A glutamate on a helix stands out at this site on a bacterial HicA family toxin, part of a type II toxin-antitoxin system. Beside it lie a stretch of strands and two loops, and the binder that covers them is a nanobody (VHH). All structures and binding effects here are computed predictions, and none comes from an experiment.

The target sequence: MARLPVCSGEEAVRAFVRAGWQLARQKGSHLSLTKPGNPNVLTVPLHRELDRGLLRALIRKAGLTVEEFEKLLR

The starting nanobody: QVKLEESGGGLVQAGGSLRLSCAASGRTSGIVLMGWFRQTPGKERELVAAITWRLGITHYADSVKGRFTISRDNAKSTVYLQMNSLKPEDTAVYYCAAKLDGDPRQYWGPGTQVTVSS

Predicted starting complex, target first:
Amino acid sequence: MARLPVCSGEEAVRAFVRAGWQLARQKGSHLSLTKPGNPNVLTVPLHRELDRGLLRALIRKAGLTVEEFEKLLR
Amino acid sequence: QVKLEESGGGLVQAGGSLRLSCAASGRTSGIVLMGWFRQTPGKERELVAAITWRLGITHYADSVKGRFTISRDNAKSTVYLQMNSLKPEDTAVYYCAAKLDGDPRQYWGPGTQVTVSS
Repeated sequence: MARLPVCSGEEAVRAFVRAGWQLARQKGSHLSLTKPGNPNVLTVPLHRELDRGLLRALIRKAGLTVEEFEKLLR
Repeated sequence: QVKLEESGGGLVQAGGSLRLSCAASGRTSGIVLMGWFRQTPGKERELVAAITWRLGITHYADSVKGRFTISRDNAKSTVYLQMNSLKPEDTAVYYCAAKLDGDPRQYWGPGTQVTVSS
């Protein structure tokens, strides 16, 4: 099992977009993403370093493993 | 602790174009998001476009998609809004906005008037 990477909100958004998620809404420093056929909404704060618990929850909501997410950060 | 100053507003005929600029000064190293809002009298400010600062990820209101383009120049701490195919309903005061990492406040410029005549 790959270790959870340290990343920024922007980096996480880019990784989720690479996984097929689409920017749907901006409110304050938060971006919300949706994916066709998926009922979940990913809400990502644009912090320079995301809270690790939040990042793990977002990755799970996105239907990704940590390994898949890490590859999308590159 | 950032100051925002818009420029480029004015009067333009329908179908025309304008380019707005917003320069940030002060402690700009913390900027994570910049964008443009607009407001007509008696209505709330509405988001027009936003751009993330480091990676340049953009988002647009449905009403301006395909007509407006947001961009930024990190070296100049400046965000731009290219406004094409302007319509009378685009008439508003346009406000530059910024969010800084770790600061709950949203910073605003004083606004610039855009007037689109038919």

Numbering runs sequentially along each chain, with no antibody scheme. The glutamate is target E10, and the binder's T52, R54 and L55, all in CDR2, hydrogen bond to it. CDR1 rests against target Q26 and L46 and reaches R48, while CDR3 meets the target's loops at S29 and R48.

What happens when the binder's CDR2 takes the mutation L55->K? The candidate ranks far worse than the start. Leucine lies against target E10, E11 and R14 while its backbone bonds to E10, but with lysine the binder cannot be placed reliably. Repulsion from R14 and the loss of a hydrophobic surface are plausible causes, though no trustworthy structure shows this.

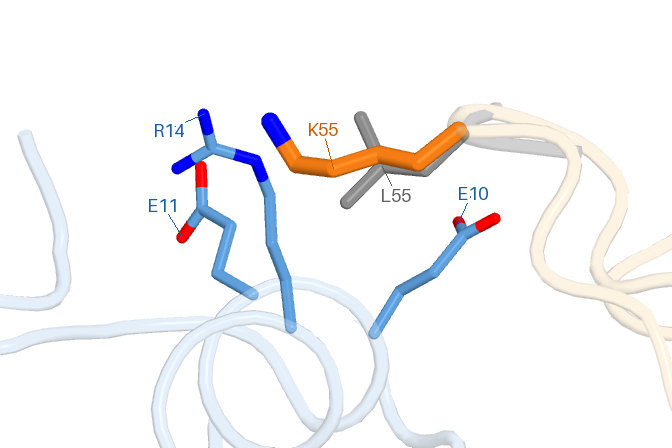
Binder L55->K beside target E10, E11 and R14, with the old side chain gray, the new one orange and target residues blue. The close-ups each come from a single predicted structure, whose polar contacts are dashed; some don't hold up in repeat predictions, and the text doesn't count them.

How does K99->H, in the binder's CDR3, compare with the start? The predicted effect is positive, and this candidate becomes the current lead. Lysine touches only target S29, whereas histidine sits against both G28 and S29 and hydrogen bonds to the G28 backbone. A compact ring probably suits a loop where glycine leaves the main chain exposed.

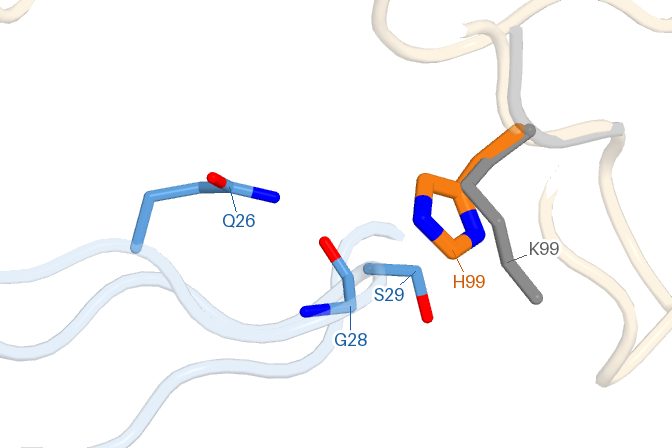
Binder K99->H with target Q26, G28 and S29.

What about L33->S in CDR1? Predicted binding is about the same, so leucine stays. Serine only grazes target Q26 and L46, which leucine covers. Binder framework residue L47 also loses Q26, and H99 loses its bond to G28, suggesting that these particular contacts are dispensable.

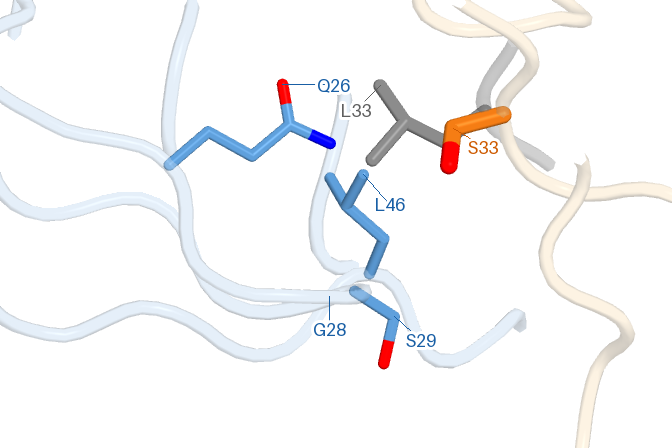
Binder L33->S with target Q26, G28, S29 and L46.

Does the nearby binder mutation I31->M make a difference? It ranks about level with the current lead and is not kept. Isoleucine just brushes target R48, and methionine finds no lasting partner. The backbone bond from binder S29 to target R48 disappears too, at no evident cost.

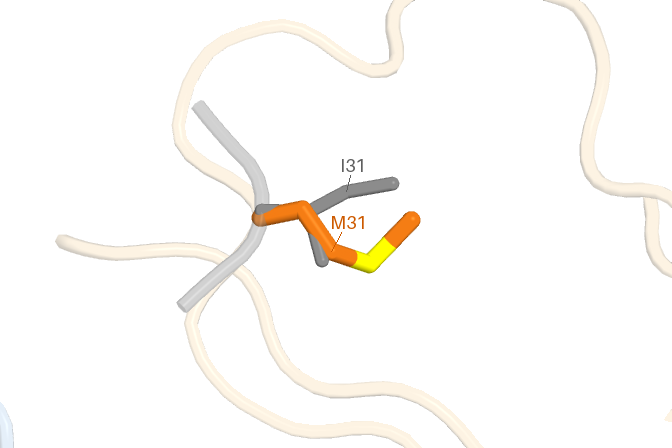
Binder I31->M, with no target residue close enough to be drawn.

How does an aromatic ring fare in CDR2, with I57->Y? Predicted binding is far weaker. Isoleucine fits against V13 and R14 on the target helix. Tyrosine keeps only R14, and binder L55 loses contact with target E11. The ring may be too bulky to settle where the branched aliphatic chain does, disturbing its neighbor as well.

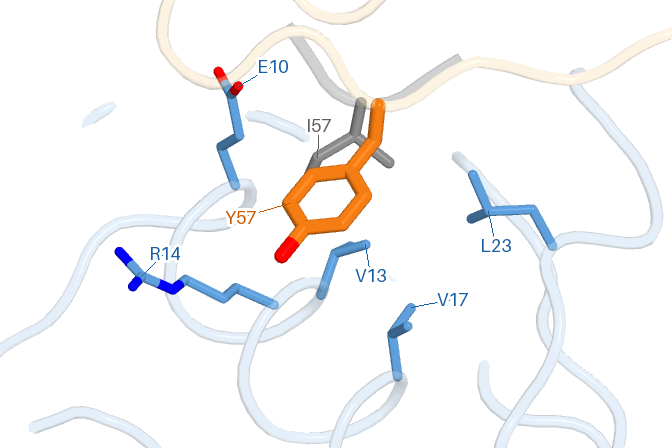
Binder I57->Y with target E10, V13, R14, V17 and L23.

What follows from removing a CDR3 side chain with D101->G? The mutation is expected to reduce affinity. Aspartate lies against target R48, while glycine makes no stable contact. Binder S29 also loses its bond to R48, and binder T52 parts from target L46. Added flexibility in the loop may compound the missing contact.

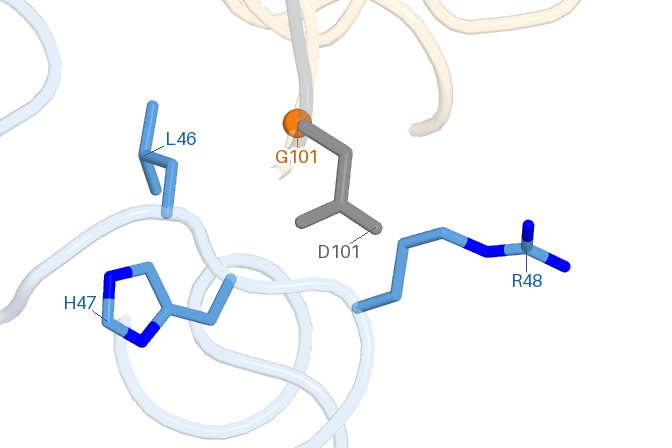
Binder D101->G with target L46, H47 and R48.

And if the same binder position takes an amide, D101->N? The predicted effect is neutral, and aspartate remains. Asparagine keeps the contact with target R48 and hydrogen bonds to its backbone. The two side chains are alike in shape, so size and polarity seem to matter more here than negative charge.

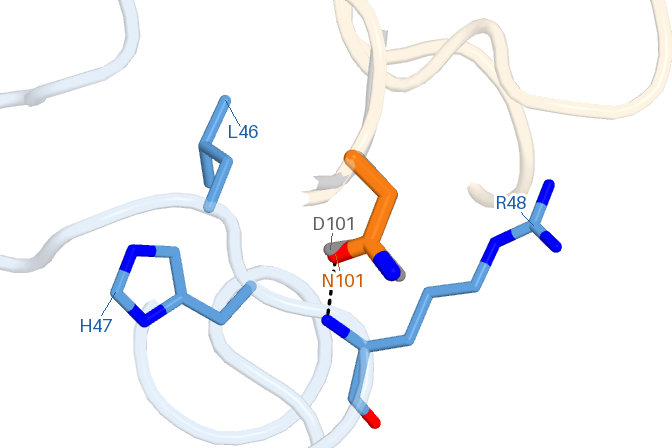
Binder D101->N with target L46, H47 and R48.

Back in CDR2, where does L55->V rank? It ranks worse than the current lead. Valine preserves the backbone bond to target E10 and still touches E10 and R14, but it falls short of E11. Taken with the lysine result, this suggests that the position needs both hydrophobic character and leucine's reach.

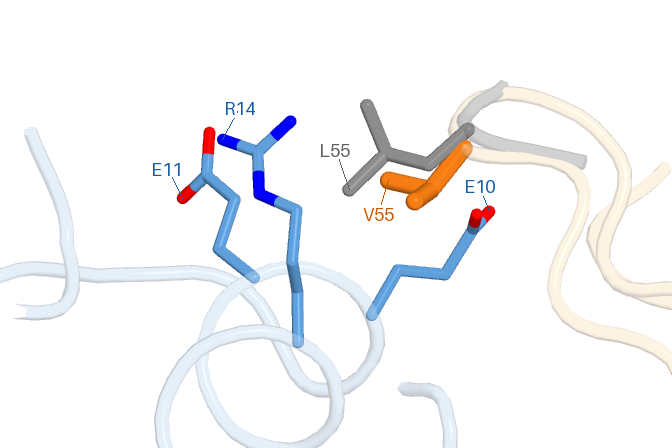
Binder L55->V with target E10, E11 and R14.

What does a large side chain do in CDR3, with D101->W? The predicted effect is negative. Tryptophan still lies against target R48, and binder H59 gains a bond to the backbone of target L23. However, binder S29, V32 and L47 lose their respective contacts with target R48, L46 and Q26. Making room for the ring appears to shift the wider interface.

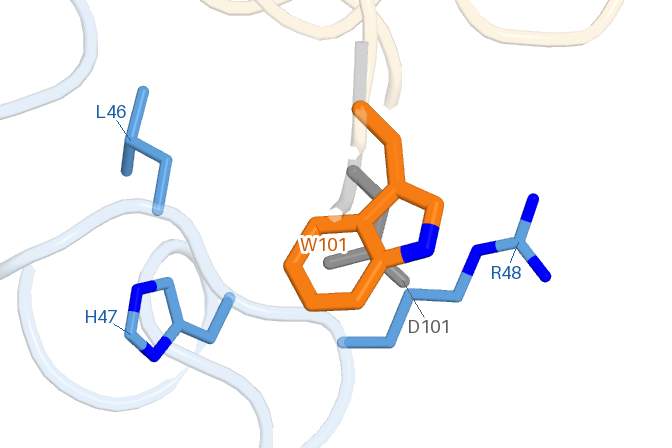
Binder D101->W with target L46, H47 and R48.

Further along CDR3, what comes of Q106->E? It is expected to enhance affinity, and E106 joins H99 in the current lead. Glutamine and glutamate both merely skim target G28, so the contacts do not explain the gain. Longer-range attraction to a target rich in basic residues is one possibility.

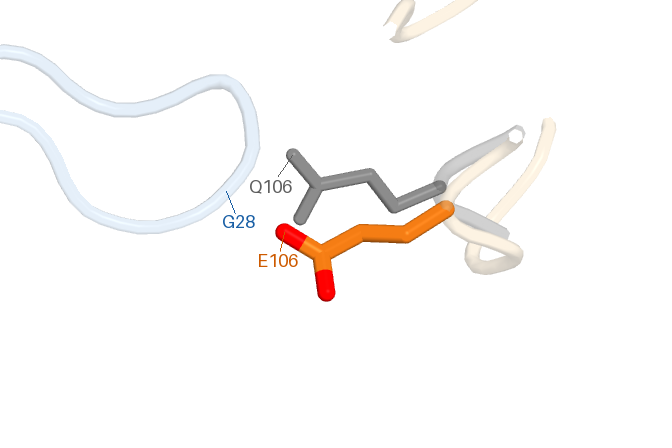
Binder Q106->E with target G28.

With E106 in place, what is the effect of the reversal H99->K? The candidate ranks far worse, so histidine stays. Both side chains touch target G28 and S29 in this comparison, which leaves the size of the drop unexplained. Still, histidine is now preferred in two backgrounds, perhaps because a mostly neutral ring fits this loop better than a flexible cation.

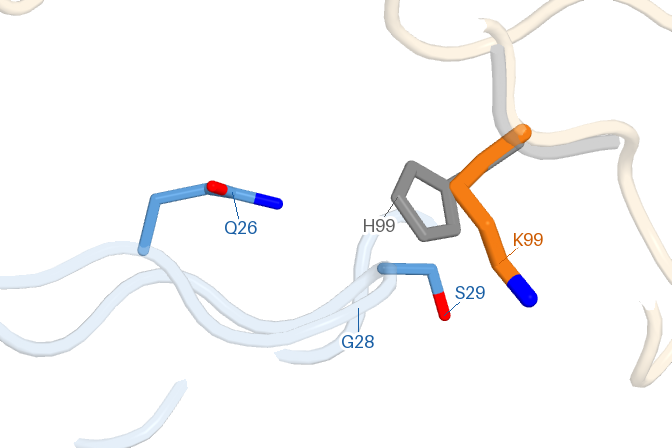
Binder H99->K with target Q26, G28 and S29.

Suppose the binder presents a positive charge to target E10, through T52->K? Predicted binding is much weaker. Threonine nestles against E10 and hydrogen bonds to it, while the lysine candidate yields no dependable bound arrangement. The likely difficulty is space, since an opposite charge is of little use if the chain carrying it cannot fit.

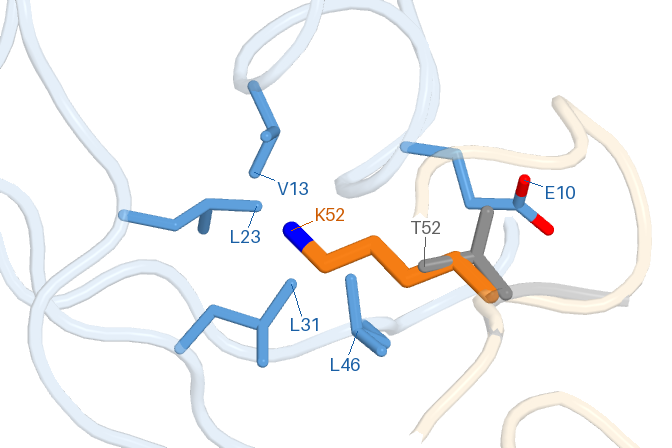
Binder T52->K laid onto the earlier design's pose, with target E10, V13, L23, L31 and L46.

How does lysine do in CDR1, as L33->K? It ranks worse than the current lead. Where leucine rests on target Q26 and L46, lysine keeps L46 and forms hydrogen bonds to Q26 and the G28 backbone. Since serine is tolerated here, losing leucine is unlikely to be the cause. Partly burying a long, charged side chain may cost more than the new bonds return.

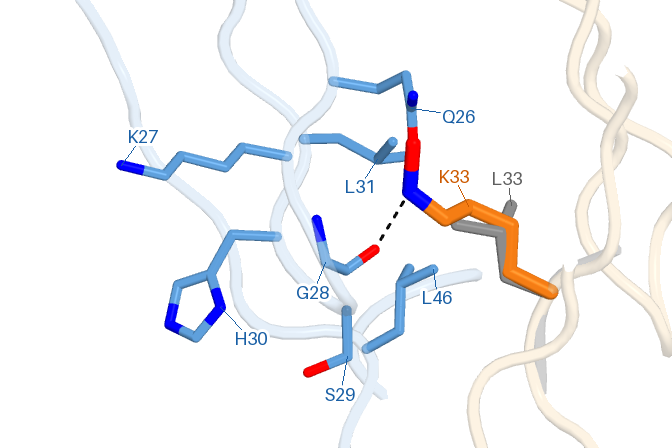
Binder L33->K with target residues including Q26, G28 and L46.

What happens with G102->R in the binder's CDR3? Predicted binding is stronger, and the current lead now carries H99, R102 and E106. Glycine has no consistent partner, but arginine lies along target H47 and hydrogen bonds to the backbone of E49. A salt bridge between binder D101 and target R48 is lost, yet the wider hold on this loop apparently outweighs it.

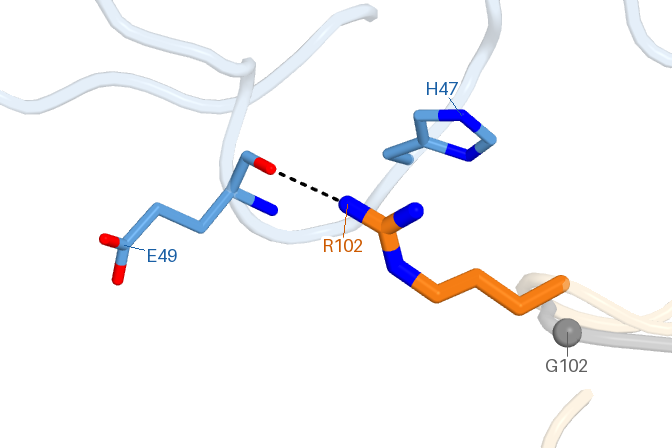
Binder G102->R with target H47 and E49.

Does R54->H in CDR2 shift the ranking? The candidate ranks about the same, and arginine is retained. Histidine gives up the contact and salt bridge with target E11, keeps the backbone bond to E10 and adds another bond to E10. The backbone of binder W53 also gains a bond to that glutamate, so the gains may simply balance the loss.

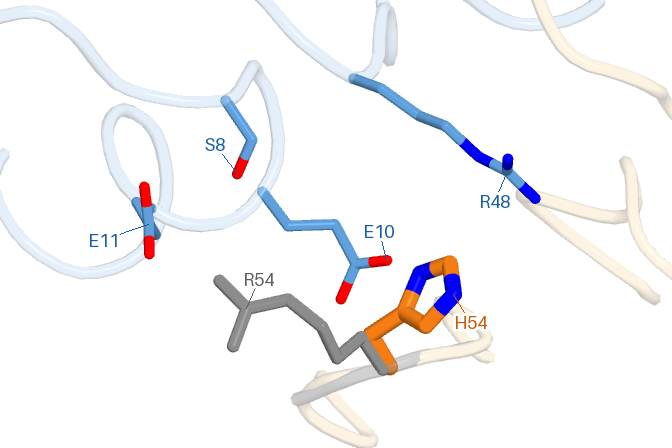
Binder R54->H with target S8, E10, E11 and R48.

What of S29->G, in the binder's CDR1? Predicted affinity is essentially unchanged, and serine stays. Both residues bond to target R48 through their backbone, which probably explains why the side chain can go.

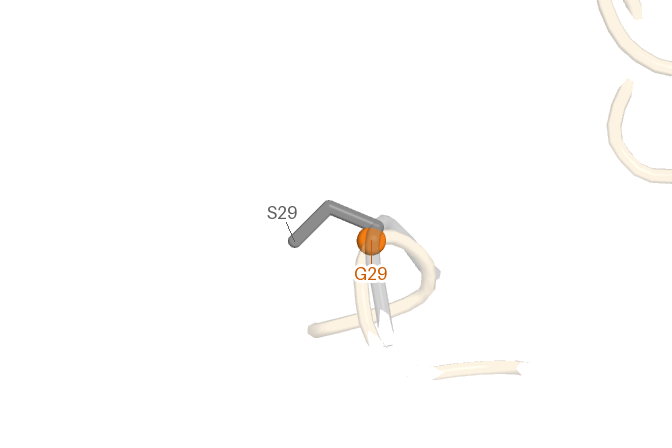
Binder S29->G, with no target residue near enough to be drawn.

How does the binder respond to the charge reversal D101->K? The predicted effect is strongly negative. Aspartate touches target R48 and bonds to its backbone, whereas lysine only grazes H47. Binder S29 loses its bond to R48, T52 leaves target L46, and R102 no longer lies along H47. New bonds from binder H99 and R102 to the backbones of target G28 and H47 do not compensate. Lysine's length and repulsion from R48 may together unseat the loop.

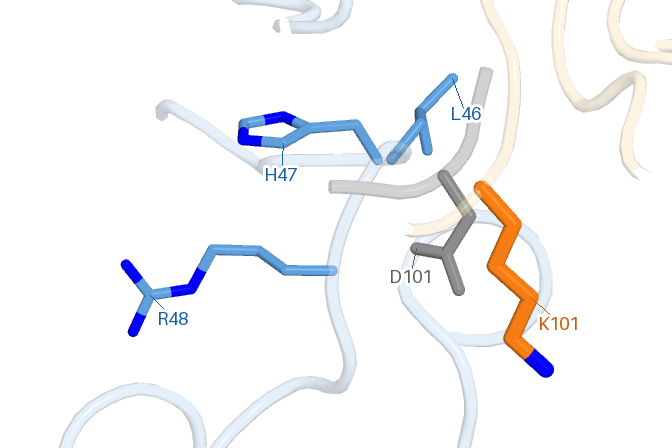
Binder D101->K with target L46, H47 and R48.

And what does R54->N do in CDR2? No real change in affinity is expected, and the mutation is not adopted. Like histidine, asparagine keeps the backbone bond to target E10 and trades the E11 salt bridge for a further bond to E10. Different polar side chains seem able to serve at this position.

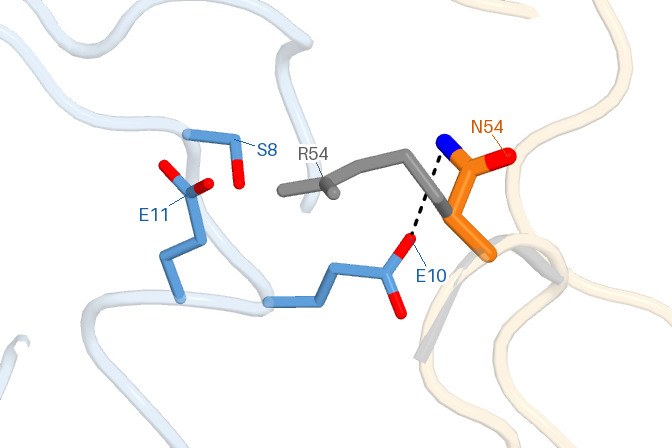
Binder R54->N with target S8, E10 and E11.

The best design overall combines K99->H, G102->R and Q106->E, all in CDR3. It ranks far better than the start, and its interface is predicted with confidence.

The final sequence: QVKLEESGGGLVQAGGSLRLSCAASGRTSGIVLMGWFRQTPGKERELVAAITWRLGITHYADSVKGRFTISRDNAKSTVYLQMNSLKPEDTAVYYCAAHLDRDPREYWGPGTQVTVSS

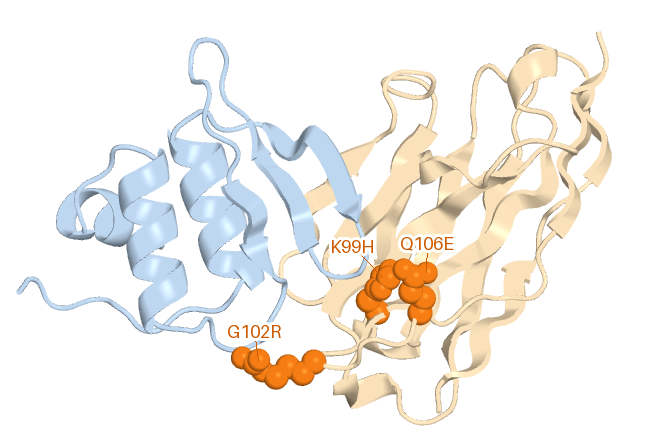
The whole final complex, with the target pale blue, the binder pale orange and the side chains from K99->H, G102->R and Q106->E as orange spheres.

What, then, does this target want from a binder? At its helix, the predictions favor a close-fitting CDR2 that surrounds E10 with hydrogen bonds. That means a small threonine at binder position 52, leucine at 55 to span target E10, E11 and R14, and isoleucine at 57 against V13 and R14. Binder position 54 is more forgiving, accepting arginine, histidine or asparagine with its backbone bond intact.

At the target's loops, the predictions favor histidine at binder position 99 against G28 and S29, a short polar aspartate or asparagine at 101 against R48, and arginine at 102 reaching H47 and E49. Glutamate at binder position 106 is also preferred, although no direct contact accounts for it. CDR1 tolerates glycine at 29, methionine at 31 or serine at 33, without gaining from them.

The predictions argue against lysine at binder positions 33, 52, 55, 99 and 101, even where a target glutamate is close or new hydrogen bonds form. They also disfavor large aromatic rings at 57 and 101, and shortening the side chain to valine at 55 or glycine at 101. Throughout, a side chain's fit to its local surface appears to be a better guide than charge pairing alone.